Side-chain requirements of a nanobody designed against a YolD-like protein

The target, a YolD-like family protein from Niallia or possibly one domain of it: MRSLELDEDKWNDIDVLIHEAMEYNQLLKYSLYNNGYINTLIGRTVYIDYLNNQLRIQDEKDYIHYVSFRKLVDVERA

The starting nanobody (VHH), numbered sequentially rather than by an antibody scheme: QVQLVESGGGLVQPGRSLRLSCAASGYDVGLYRTAWYRQAPGKQRELVASIFFLGVEFYADSVKGRFTISRDNGKNTVYLQMNSLKPEDTAVYYCNVNGNDYWGQGTQVTVSS

Folding the sequences together gives this model.
């Protein structure tokens, strides 16, 4: 039993989930940390900008959110 | 096709440092998880460190504070800086992408007096 692999497994699952959802144009639920609070965004990753360390996420109202990698604390199926 | 080439291993005395490189082709190190594993003779392969596309870094307890994973997306290369090396770090070090079956040939690190 290992606590060491729980965090690594979680982030690996998130990595895979984002790539799969982009491939199949699926909605995800993103948990974002901002100034001590966690907020939820439902949308689709439309672009991974790894040069600027941000995701571009289109919500259900077609607004584009520019989300820094550091703010992302969890991702789940919507 | 994915190709991974590890380099930078060698024979060093305890307390010294080495930097390993994993040069990748066929995928972008900035878009996918890359991990370093190691395997000593007669032992199971174990995860040492990971870097995810989101920039999150993971370290095994046995190397925390001594090893640092990093990447250079322009060179498509992932590094493992290994400081304060111990005899227990002796192993063949491998890099791996996405936890799949693509492995390089590895690079030997030997820490001995």
């Amino acid at each position: 039993m290992r606590s060491l692999e729980l965090d690594e497994d979680k982030w690996n699952d998130i990595d895979v989930l984002i790539h799969e959802a982009m491939e199949y144009n699926q909605l995800l639920k993103y948990s974002l940390y901002n100034n001590g609070y966690i907020n939820t965004l439902i949308g689709r990753t439309v672009y991974i900008d790894y040069l600027n360390n941000q995701l571009r996420i289109q919500d259900e109202k077609d607004y584009i959110h520019y989300v820094s990698f550091r703010k992302l604390v969890d991702v789940e199926r919507a | 096709q994915v190709q991974l080439v590890e380099s930078g291993g060698g024979l060093v005395q305890p307390g010294r440092s080495l930097r390993l490189s994993c040069a990748a082709s066929g995928y972008d190190v900035g878009l996918y998880r890359t991990a370093w594993y190691r395997q000593a003779p007669g032992k199971q392969r174990e995860l040492v460190a990971s870097i995810f596309f989101l920039g999150v870094e993971f370290y095994a307890d046995s190397v925390k504070g001594r090893f640092t994973i990093s990447r250079d997306n322009g060179k498509n290369t992932v590094y493992l800086q290994m400081n304060s090396l111990k005899p227990e770090d002796t192993a063949v070090y491998y890099c791996n992408v996405n936890g799949n079956d693509y492995w390089g040939q590895g690079t030997q690190v030997t820490v001995s007096s």

The site combines a helical face of the target, bearing Glu8, Trp11, Asn12, Asp15, Ile18 and His19, with nearby Ile48, Tyr50 and Phe69. It thus places acidic groups beside hydrophobic surface. The starting binder meets it mainly through its CDR1 and CDR2 loops.

All structures and binding effects described here are computed, not measured. Each mutant of the binder is compared with the parent sequence, the best design so far, which changes only where stated.

1. Lysine in place of Phe58 is strongly disfavored by the calculation. This CDR2 ring lies against target Leu4 and Glu8, and the mutant cannot be placed reliably. Although lysine could pair with the glutamate, broad packing seems to matter more here.

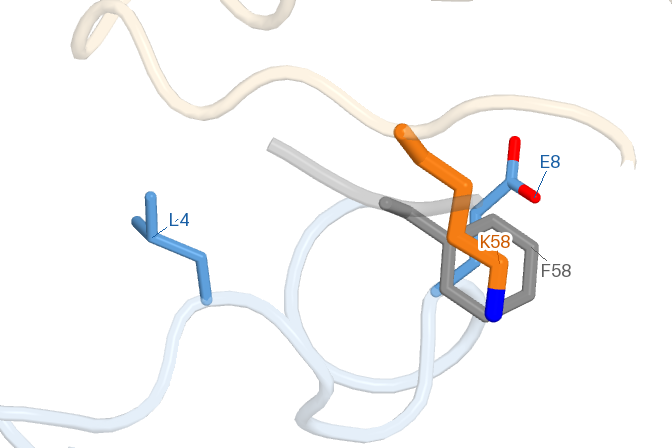
Lysine (orange) in place of Phe58 (gray), with target Leu4 and Glu8 (blue). These views use one predicted model apiece and draw its polar contacts as dashes; the description keeps to bonds found in a majority of the models.

2. With lysine in place of Leu54, predicted affinity decreases sharply. The CDR2 leucine nestles among target Trp11, Phe69 and Leu72. No convincing complex emerges for the mutant, plausibly because burying a charge among these nonpolar groups is costly.

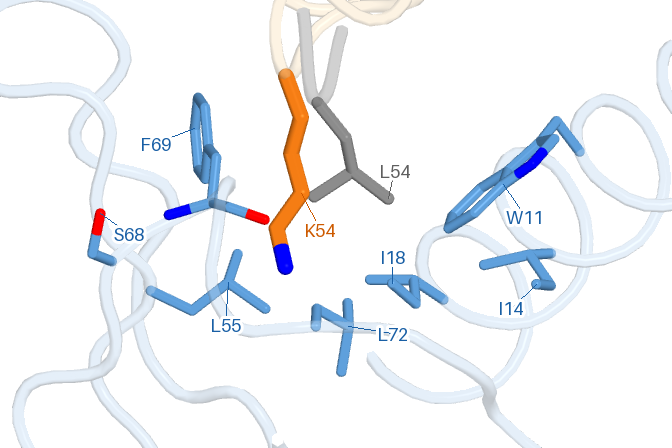
Lysine in place of Leu54, overlaid on the parent pose near target Trp11, Phe69 and Leu72.

3. A mutant with aspartate in place of Phe52 and leucine in place of Tyr59 ranks far lower. In CDR2, Phe52 covers target Glu8, Trp11 and Asn12, whereas Tyr59 only grazes target Leu4. Repulsion between acids could explain the mutant's uncertain placement, but the mutations are not separated.

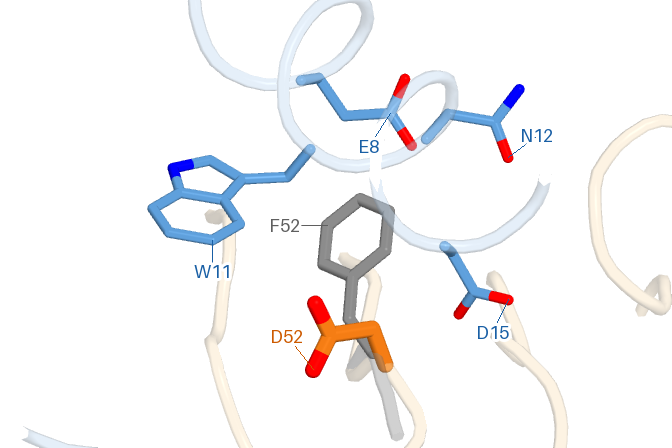
Aspartate in place of Phe52, overlaid on the parent pose near target Glu8, Trp11, Asn12 and Asp15.

4. Isoleucine in place of Tyr59 is predicted to be beneficial. Both side chains make only marginal contact with target Leu4, so the contacts do not explain the gain. Ile59 enters the parent sequence.

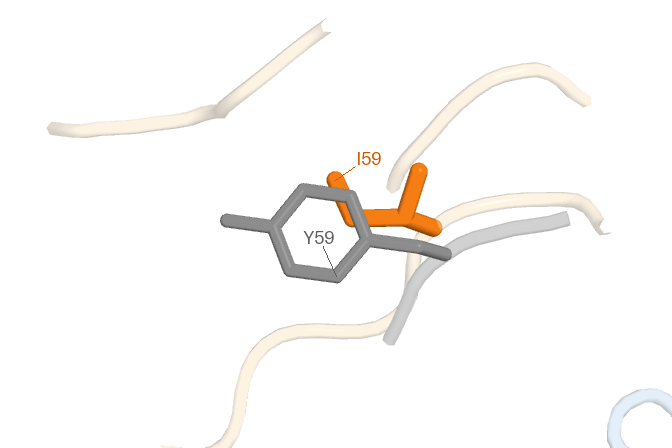
Isoleucine in place of Tyr59, with no target residue close enough to draw.

5. Serine in place of Phe52, with aspartate in place of Asn98, is computed to be highly unfavorable. Binder Asn98, in CDR3, has no consistent target partner. Serine removes the ring covering the target helix, while aspartate adds negative charge toward an acidic site; either might leave the complex ill defined.

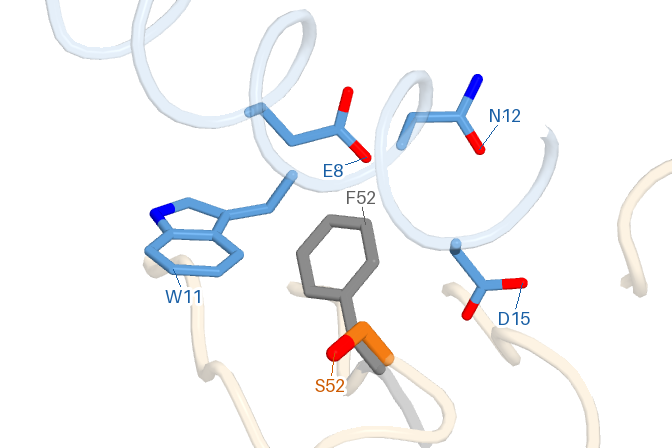
Serine in place of Phe52, overlaid on the parent pose near target Glu8, Trp11, Asn12 and Asp15.

6. The calculation strongly disfavors threonine in place of Ser50 together with isoleucine in place of Phe52. Binder Ser50 hydrogen-bonds to target Glu8, which Phe52 also touches. The mutant keeps a hydroxyl and a hydrophobe yet finds no dependable orientation, suggesting that shape matters at one or both positions.

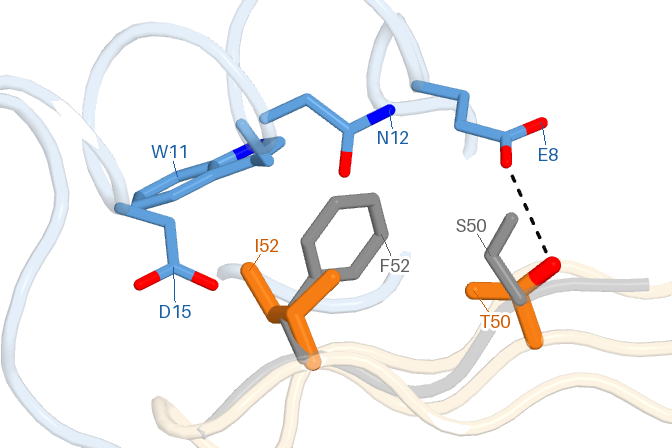
Threonine in place of Ser50 and isoleucine in place of Phe52, with target Glu8, Trp11, Asn12 and Asp15.

7. Isoleucine in place of Tyr32 is predicted to be highly deleterious. The CDR1 tyrosine rests against target His19, and without it the modelled complex becomes uncertain. A branched aliphatic group may be a poor substitute for a flat ring against histidine.

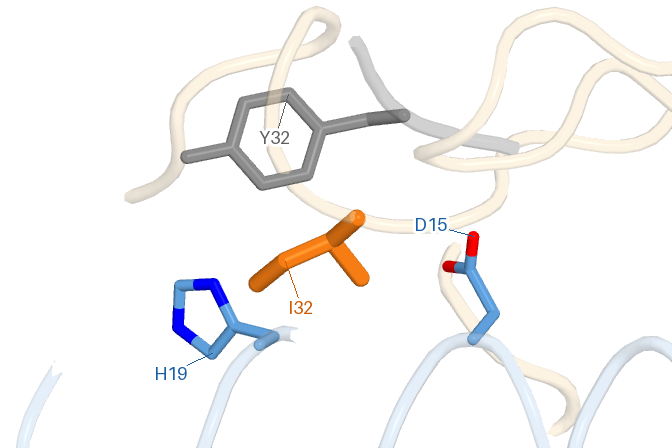
Isoleucine in place of Tyr32, with target Asp15 and His19.

8. Proline in place of Leu54 ranks far lower. The mutant lacks a reliable binding geometry. Proline probably cannot match leucine's reach toward target Trp11, Phe69 and Leu72, and it may also distort the CDR2 backbone.

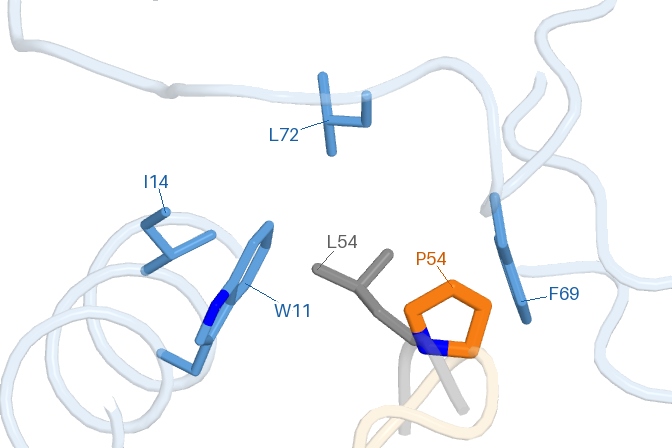
Proline in place of Leu54, overlaid on the parent pose near target Trp11, Phe69 and Leu72.

9. Predicted affinity decreases greatly with histidine in place of both Arg33 and Leu54. In the parent, CDR1 Arg33 forms a salt bridge with target Glu8; the mutant's contacts are unresolved. Histidine, polar but mostly uncharged, may replace neither that bridge nor leucine's hydrophobic packing.

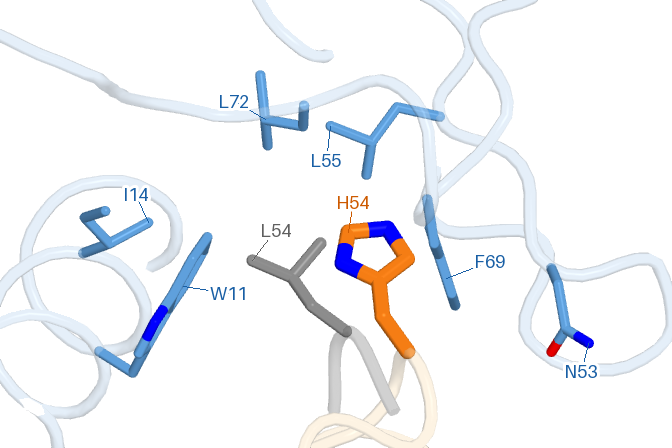
Histidine in place of Leu54, overlaid on the parent pose near target Trp11, Phe69 and Leu72.

10. Threonine in place of Asp28, with serine in place of Asn100, is predicted to be neutral. In CDR1, Thr28 leans on target Tyr50, which aspartate only brushes, while CDR3 position 100 remains without a stable partner. Binder Phe52 and Leu54 gain contact with target Asp15 and Leu55, respectively. Extra contacts evidently need not help, and neither mutation is retained.

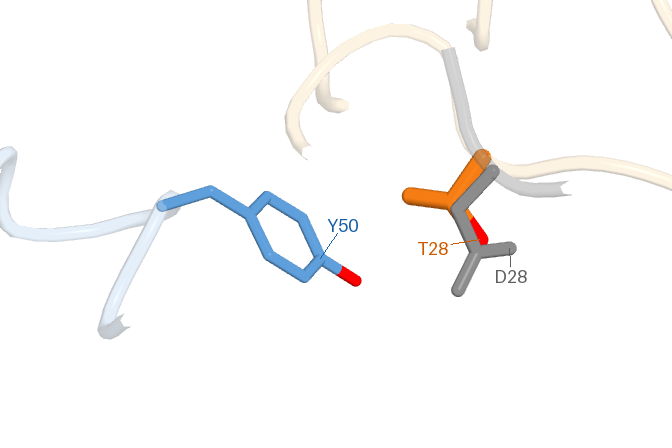
Threonine in place of Asp28, with target Tyr50.

11. Leucine in place of Phe52 and tyrosine in place of Phe53 are together strongly disfavored. Binder Phe53 occupies a largely nonpolar patch that includes target Ile18, Ile48, Leu55 and Phe69. The mutant has no well-defined placement, perhaps because a hydroxyl suits that patch poorly, or because position 52 loses its ring.

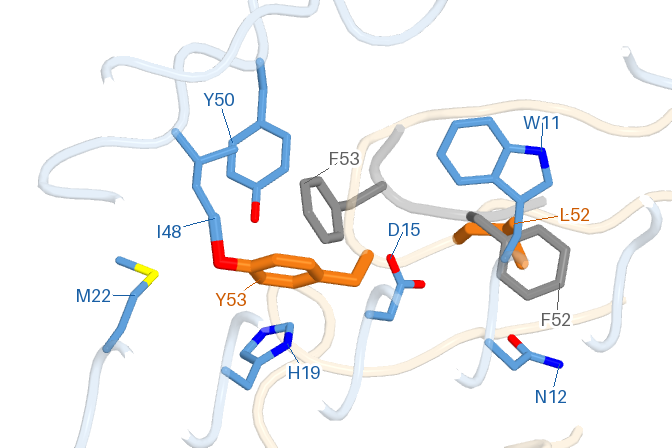
Leucine in place of Phe52 and tyrosine in place of Phe53, with target Trp11, Asp15, His19 and Ile48.

12. Aspartate in place of Ser50 is computed to be very unfavorable. It exchanges a hydrogen-bond donor to target Glu8 for a like charge. The resulting repulsion is a likely reason why no credible complex is obtained.

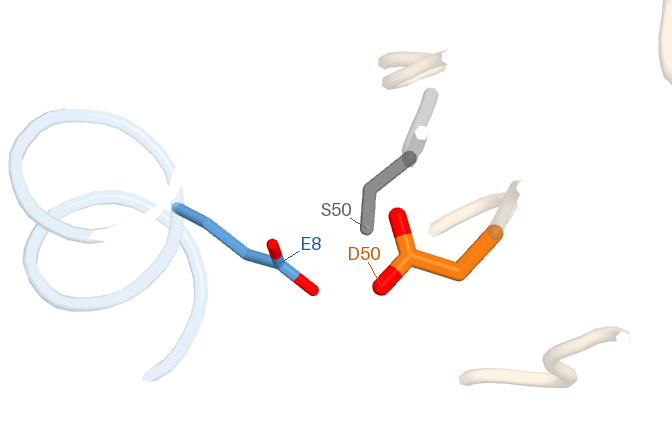
Aspartate in place of Ser50, with target Glu8.

13. With methionine in place of Val56 and arginine in place of Gly99, predicted affinity increases. In CDR2, the longer Met56 keeps valine's contact with target Trp11 and also reaches Phe69. In CDR3, where glycine has no lasting contact, Arg99 forms salt bridges with target Glu8 and Asp9 and touches Asn12. The binder shifts: its Phe52 meets target Asp15, and its Phe53 gains packing with target Met22 and a backbone hydrogen bond to Tyr50. Meanwhile, binder Leu31 leaves target Ile48 and Tyr50, and binder Arg33 leaves target Asn12. Better packing, complementary charge or both may be responsible. Both mutations join the parent sequence.

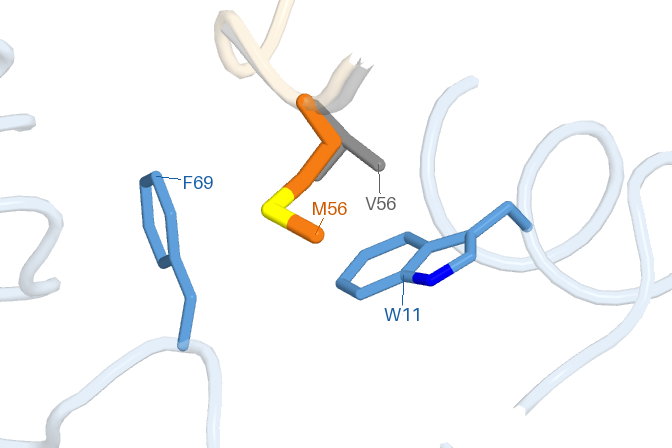
Methionine in place of Val56, with target Trp11 and Phe69 and the earlier binder overlaid on the new pose.

14. Tyrosine in place of Phe52, combined with lysine in place of Arg99, ranks far lower. Both positions keep their contacts, and Tyr52 adds a hydrogen bond to target Glu8, while binder Ser50 loses its packing there. Crowding around the glutamate is possible, but these small changes hardly explain so large a decline.

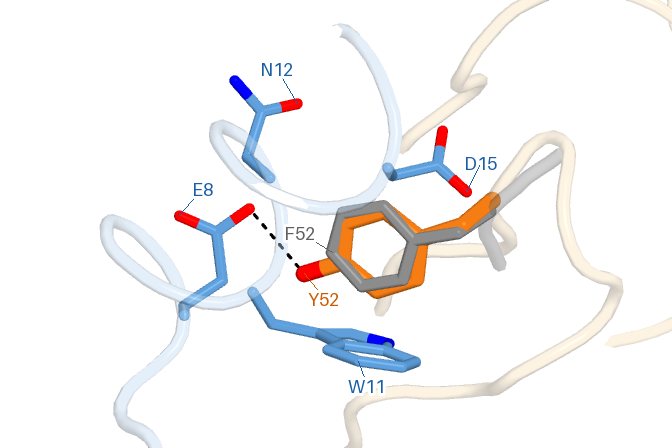
Tyrosine in place of Phe52, with target Glu8, Trp11, Asn12 and Asp15.

15. Isoleucine in place of Leu54 is favored by the calculation. In the shifted parent, leucine lies against target Asp15, Ile18 and Ile48, with a backbone hydrogen bond to Asp15. Isoleucine preserves all of these and adds target Phe69, while binder Phe58 gains target Asp7. The different branching appears to fit this surface better, and Ile54 is carried forward.

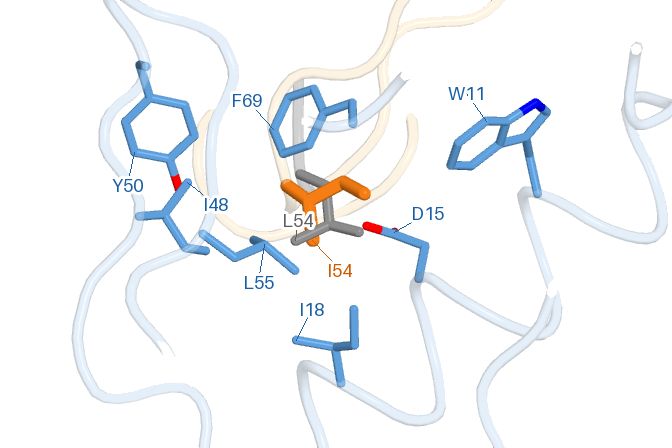
Isoleucine in place of Leu54, with target Asp15, Ile18, Ile48 and Phe69.

16. Lysine in place of Phe58, now in the updated parent sequence, is again predicted to be highly deleterious. The ring here lies along target Asp7 and Glu8, yet lysine yields no trustworthy complex. Acidic neighbors apparently do not make a cation an adequate replacement for aromatic packing.

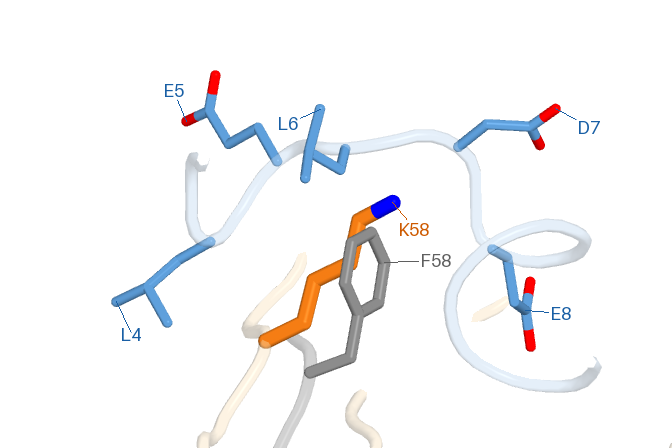
Lysine in place of Phe58, with target Leu4, Asp7 and Glu8.

17. Lysine in place of Arg33, with threonine in place of Ile54, is computed to be strongly unfavorable. Lys33 keeps the salt bridge to target Glu8 and adds hydrogen bonds to Asn12 and, through backbone, Asp15. The smaller, more polar Thr54 retains only target Phe69. The binder moves, its Asp28 and Leu31 engaging target Tyr50 and Ile48, while its Phe52 and Phe53 lose interactions with target Asp15. Losses in CDR2 may outweigh gains in CDR1, although neither mutation is tested alone.

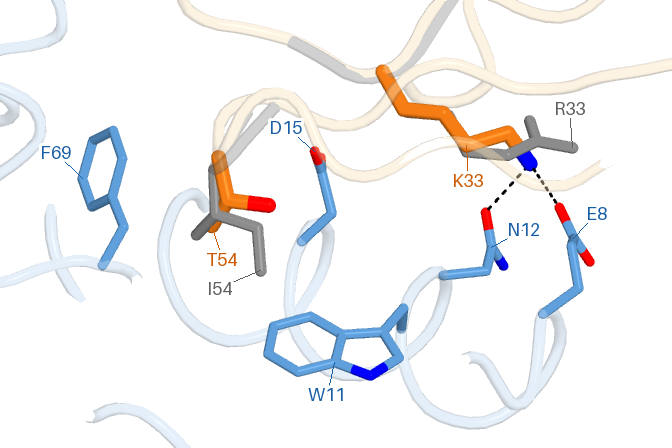
Lysine in place of Arg33 and threonine in place of Ile54, with target Glu8, Asn12, Asp15 and Phe69 and the earlier binder overlaid on the new pose.

The best design overall is mutant 15, which carries Ile54, Met56, Ile59 and Arg99. It ranks far higher than the starting nanobody, and its interface is predicted with confidence.

Its sequence is: QVQLVESGGGLVQPGRSLRLSCAASGYDVGLYRTAWYRQAPGKQRELVASIFFIGMEFIADSVKGRFTISRDNGKNTVYLQMNSLKPEDTAVYYCNVNRNDYWGQGTQVTVSS

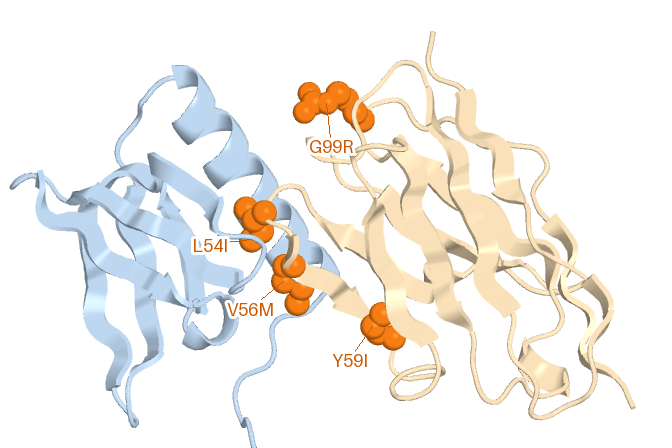
The final complex, with the target pale blue, the binder pale orange and side chains that differ from the start as orange spheres.

Against this target, the predictions favor an interface carried by a largely hydrophobic CDR2. Phenylalanine is preferred at binder position 52, across the target helix from Glu8 to Asp15, and at 53, against target His19, Met22 and Ile48, although both are varied only in double mutants. Single mutations support isoleucine at 54, beside target Ile18, Ile48 and Phe69, and aromatic rings at 58 and 32, against target Glu8 and His19 respectively.

Around target Glu8, the favored binder offers a small hydrogen-bond donor, Ser50, and a positive charge, Arg33. Binder Met56 and Arg99 are favored as a pair, but the salt bridges of Arg99 are not among the contacts established for the final model, so its role is less certain. Binder Ile59 helps for no evident structural reason.

The predictions argue against an acid at position 50, lysine or proline at 54, and lysine at 58. They also counsel caution with seemingly conservative mutations around Phe52, since every mutant that alters it ranks far lower.